Side-chain substitutions in a minibinder against a DUF4440 protein

The starting design, a 91-residue minibinder, lay with its strands against a DUF4440 domain-containing protein from Bacteroidota. All structures and binding changes described here came from computational prediction, and none was measured.

Target sequence: MKKSFLAVVILIMVSTCLRAQSQGRSEKTKVNQAVTKLFDGIATVDTELMKQYATDNFLLLENGAVWNMDTLINKLTRPKGRSFSQINHLDFMETEVTGSTAWVAYNNAADITIDGKTTTIKWLESAFLVRQGKDWKIRLLHSTVLKPKAQ

Starting binder sequence: SPSPLDITVQLETEDDDEIVKEAEGEADNEEEIEEVAEEAKEEAIEEVDVPIKNVVVIIQQTGDGDGSLFLFFFFLGPDGKLEDKVAFIVR

The binder's L71, F73, F88 and V90 covered a largely hydrophobic target surface that included F84, I112, I114 and T119. Its loop residues D66 and S68 engaged target K75, while its terminal R91 packed against target F39 and W123 and formed salt bridges with E62 and E125. Each variant was built on the best design so far, the current lead, and compared with it.

The first variant, G65→D, changed a loop glycine that only grazed target A65. It was predicted to bind as avidly as the starting design. The aspartate was equally peripheral and found no charged partner.

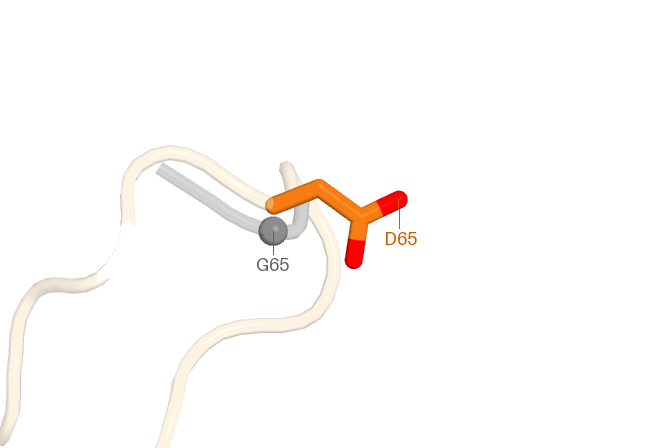
G65→D, with no target residue near enough to draw; close-ups show old side chains in gray, new ones in orange and target residues in blue. In every panel, a dashed line is a polar contact in that particular model; the description keeps to bonds found in a majority of the models.

In E12→D + F88→Y, the glutamate had brushed target K117 and T118, and the phenylalanine had packed against target P79, F84 and I114. Modelled binding was essentially unaltered. D12 lost contact, while Y88 kept the ring's partners and added target R78, suggesting room for a hydroxyl. The pair was not retained.

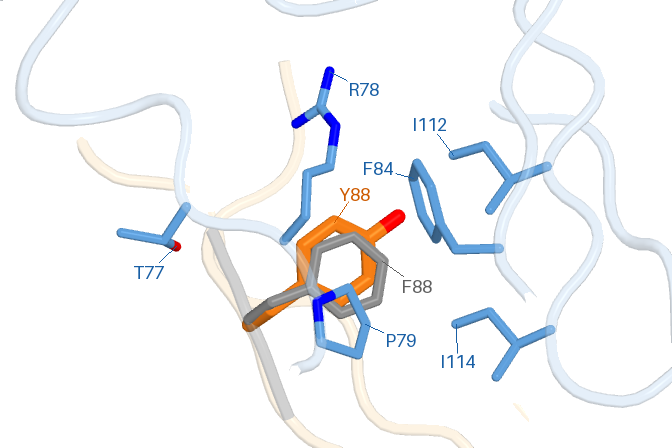
F88→Y among target R78, P79, F84 and I114.

D6→E + D66→E lengthened acids that formed salt bridges with target K147 and K75, respectively. The pair was expected to leave binding as it was, and was set aside. E6 lost its bridge, which was apparently dispensable, whereas E66 kept both its bridge and a backbone hydrogen bond to target W67.

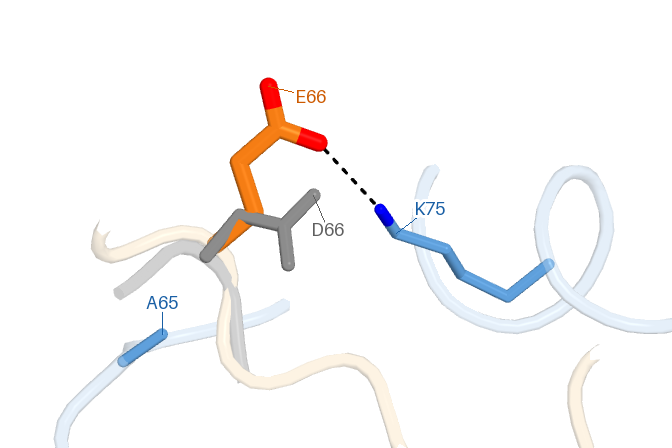
D66→E beside target A65 and K75.

D6→E + F88→L again altered the partner of target K147, together with the ring lying on target P79, F84 and I114. For predicted binding this was inconsequential, and the lead stood. Of those ring partners, L88 kept only F84, but binder L69 and V90 gained packing on target I121, perhaps in compensation.

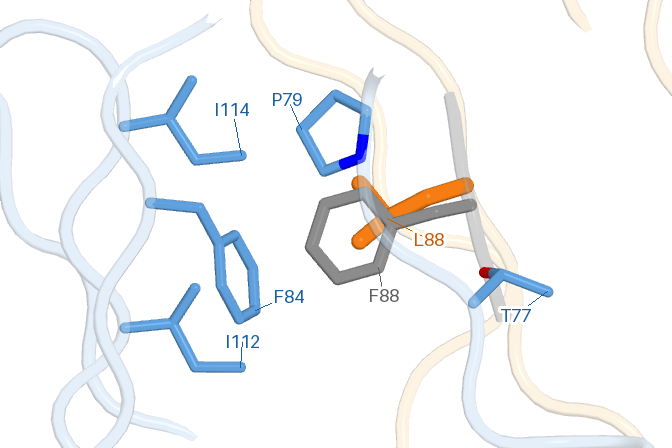
F88→L near target P79, F84 and I114.

N29→S + T62→Y replaced a loop residue and a third-strand residue, neither in steady contact with the target. The model indicated that this variant should bind more avidly, and it became the current lead. S29 remained uninvolved, but Y62 reached target V145 and K147. A large ring can bridge a gap that threonine cannot, making it the likelier cause, although it was not tested alone.

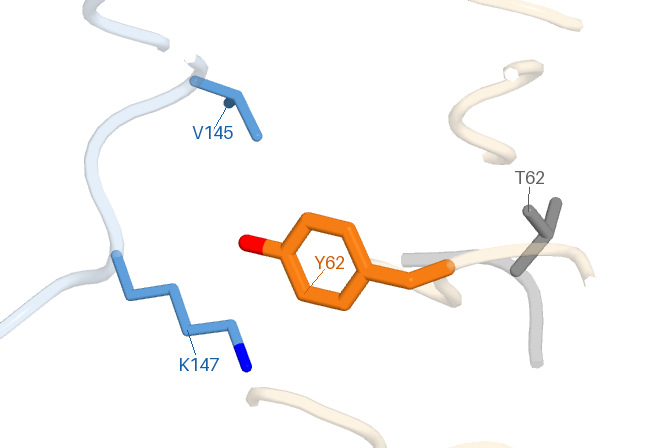
T62→Y with target V145 and K147, the old binder overlaid on the new pose.

In I58→L + S68→F, the isoleucine had packed on target T119 in the current lead, and the serine had hydrogen-bonded to target K75. Computed binding was sharply reduced. L58 lost its contact, and F68 lay against target W67 and K75 without the hydrogen bond. Either loss could have been responsible.

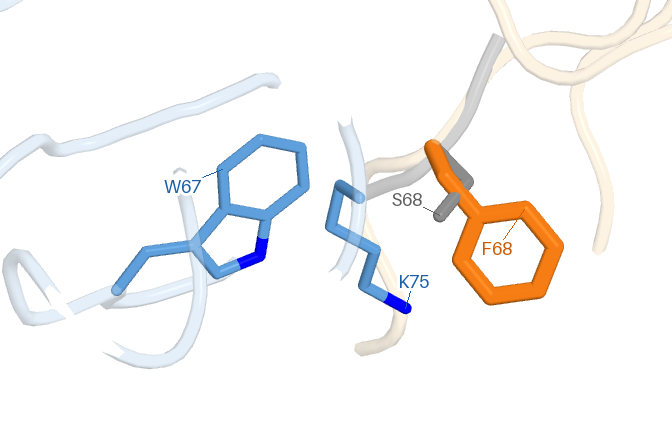
S68→F beside target W67 and K75.

S68→W + K85→E replaced the same partner of target K75, along with a lysine at the fringe of target R82. The pair was expected to weaken binding greatly. E85 made no steady contact, W68 packed on target W67, T71 and K75, and binder D66 lost its salt bridge to K75. A bulky ring may have disrupted the polar arrangement around that lysine.

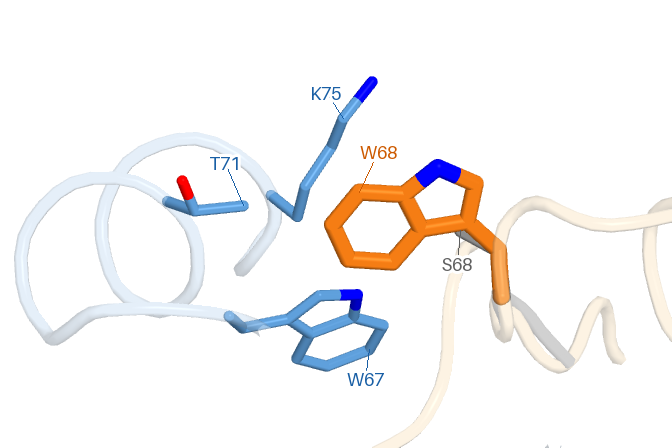
S68→W with target W67, T71 and K75.

F75→A + I89→K removed a binder ring that lay on target I114, D115 and K117 in the current lead, and an isoleucine resting on target K75. In the model this was severely harmful, and no reliable pose emerged. Lost packing and a positive charge placed near a target lysine were both plausible causes.

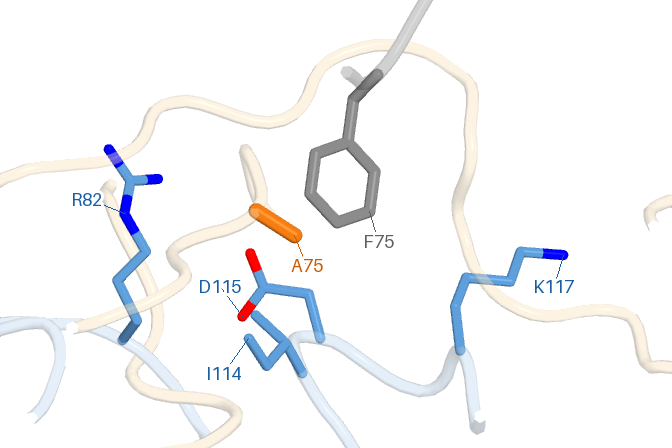
F75→A with target R82, I114, D115 and K117, the variant overlaid on the earlier pose.

V90→T changed a valine that packed on target I112. The variant was predicted to bind far less avidly than the current lead. The pose shifted, and T90 hydrogen-bonded to target R78 instead. Because threonine has nearly the shape of valine, this single substitution suggested that the position needed to stay nonpolar.

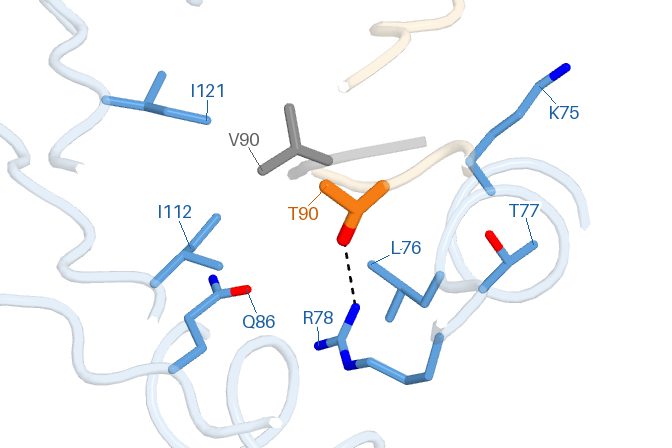
V90→T amid target T77, R78, I112 and I121.

E12→Q neutralized a glutamate that, in the current lead, formed a salt bridge with target K117. Predicted binding was about the same, so the glutamate stayed. Q12 merely skimmed the lysine, implying that the bridge contributed little.

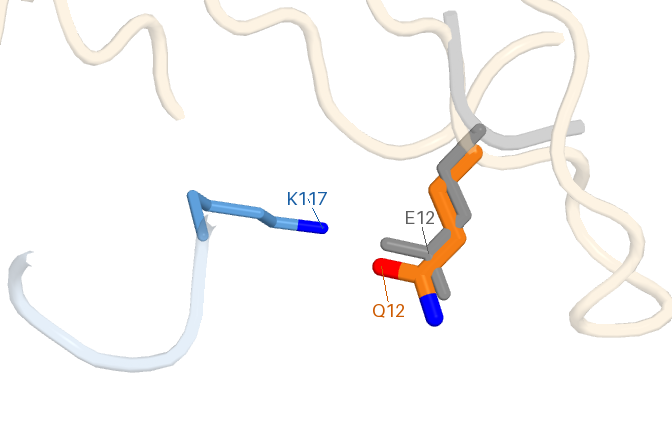
E12→Q beside target K117.

S68→E + D84→E altered the serine bonded to target K75 and an aspartate that paired with target R82 close to the like-charged D115. No real change in binding was expected, and neither was kept. E68 formed a salt bridge with K75, and E84 retained both charged neighbours. Position 68 could thus accept a longer residue, perhaps provided it still offered the lysine a polar partner.

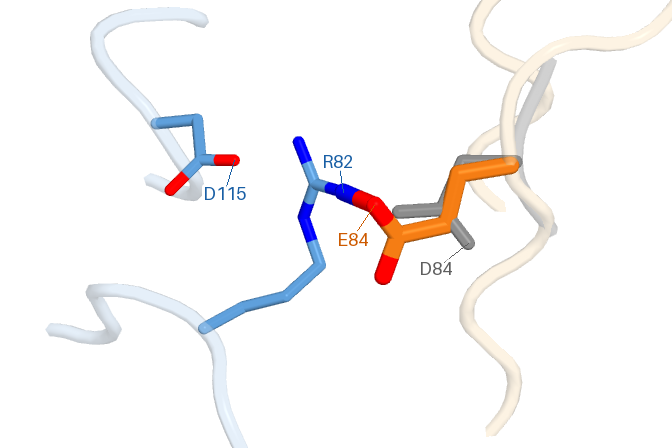
D84→E with target R82 and D115.

I58→F + F73→G changed the isoleucine on target T119 and a ring spanning target I114, K117 and T119. The pair was very harmful to modelled binding, leaving no trustworthy pose. Glycine would remove a broad packing surface and could destabilize the strand, though crowding by F58 might also have contributed.

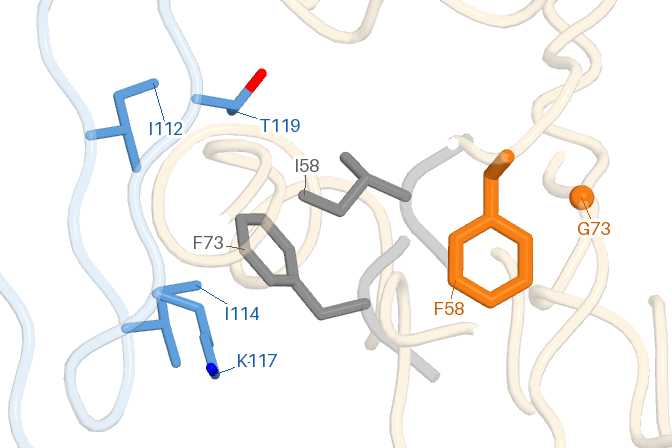
F73→G + I58→F with target I112, I114, K117 and T119, the variant overlaid on the earlier pose.

In E22→L + G67→Q, the glutamate had lightly touched the target's tail around P148, and the glycine had made a backbone hydrogen bond to target N63. This binder should, by prediction, bind less avidly than the current lead. L22 packed on the tail and Q67 on target N63 and A65, but the hydrogen bond disappeared. The loop may have needed glycine's flexibility, although the substitutions were not separated.

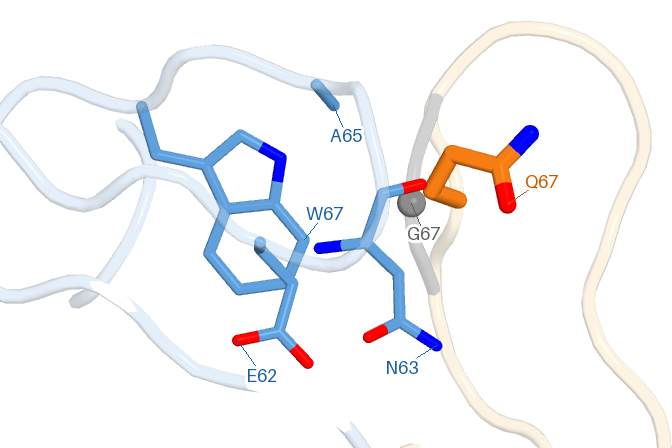
G67→Q near target E62, N63, A65 and W67.

D66→Y replaced the acid that paired with target K75 and bonded through its backbone to target W67. Following this substitution, computed binding was reduced. The backbone bond survived, but the salt bridge did not. Since glutamate had been tolerated here, the negative charge was probably what mattered.

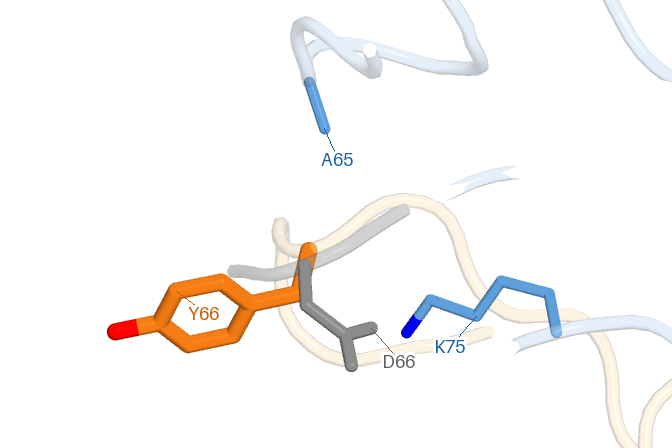
D66→Y beside target A65 and K75.

I58→T + Y62→Q put polar residues in place of those packing on target T119 and on V145 and K147, respectively. It was expected to weaken binding. Neither new side chain held a steady contact, and the pose shifted, consistent with a need for hydrophobic packing along the third strand.

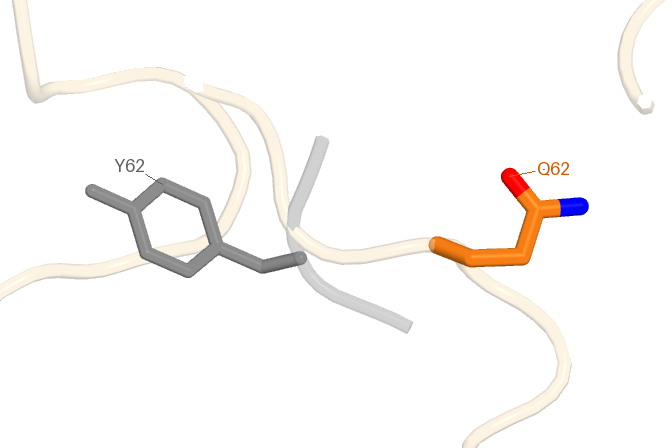
Y62→Q, the old binder overlaid on the new pose, with no target residue near enough to draw.

Q60→I changed a third-strand glutamine that lay against target I121 in the current lead. For predicted binding it was beneficial, and the variant became the lead. I60 kept the same partner, while binder L5 gained target V145 and Y62 exchanged target K147 for N63. Isoleucine favors strands and probably matched its nonpolar neighbour better than an amide had.

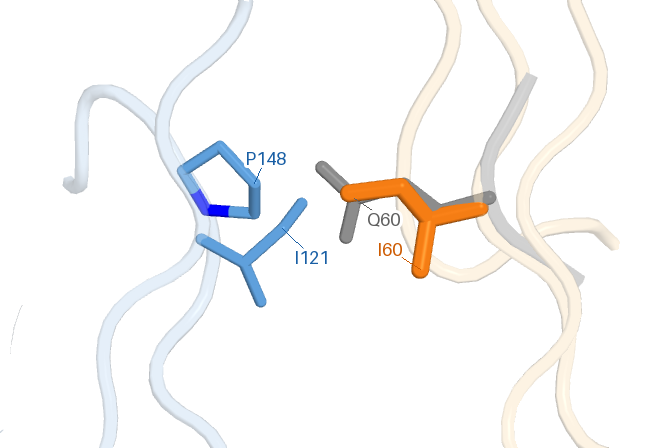
Q60→I with target I121 and P148.

N54→A shortened a third-strand residue with no steady target contact. The variant was predicted to bind as avidly as the current lead and was not adopted. The alanine likewise stayed clear of the target.

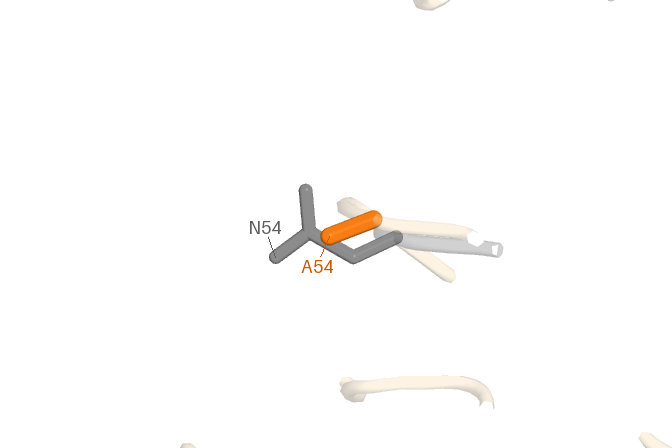
N54→A, with no target residue near enough to draw.

The best design overall therefore carried N29→S + Q60→I + T62→Y. It had a confidently modelled interface and was predicted to bind far better than the start.

Final binder sequence: SPSPLDITVQLETEDDDEIVKEAEGEADSEEEIEEVAEEAKEEAIEEVDVPIKNVVVIIIQYGDGDGSLFLFFFFLGPDGKLEDKVAFIVR

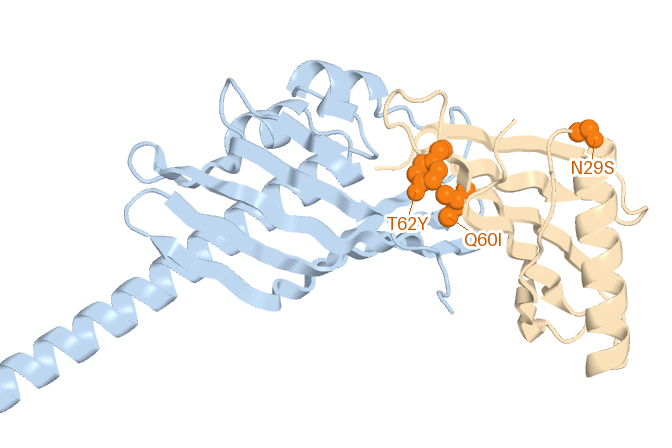
The final complex, with the target in pale blue, the binder in pale orange and side chains differing from the start as orange spheres.

The predictions favored a binder that covered target I112, I114, T119, I121 and V145 with hydrophobic side chains. Single substitutions supported nonpolar residues at binder positions 60 and 90 and an acid at 66, facing target K75. Paired substitutions pointed less directly to keeping I58 and I89, aromatics at 62, 73 and 75, glycine at 67, and serine or glutamate at 68. Position 88 accepted tyrosine or leucine, and positions 6, 12, 54 and 65 were forgiving. R91 was never varied, so its importance could only be inferred from its contacts. The changes the predictions most disfavored were a polar group at 90 and, judging from pairs, bulky rings at 68 or the stripping of the rings over target I114.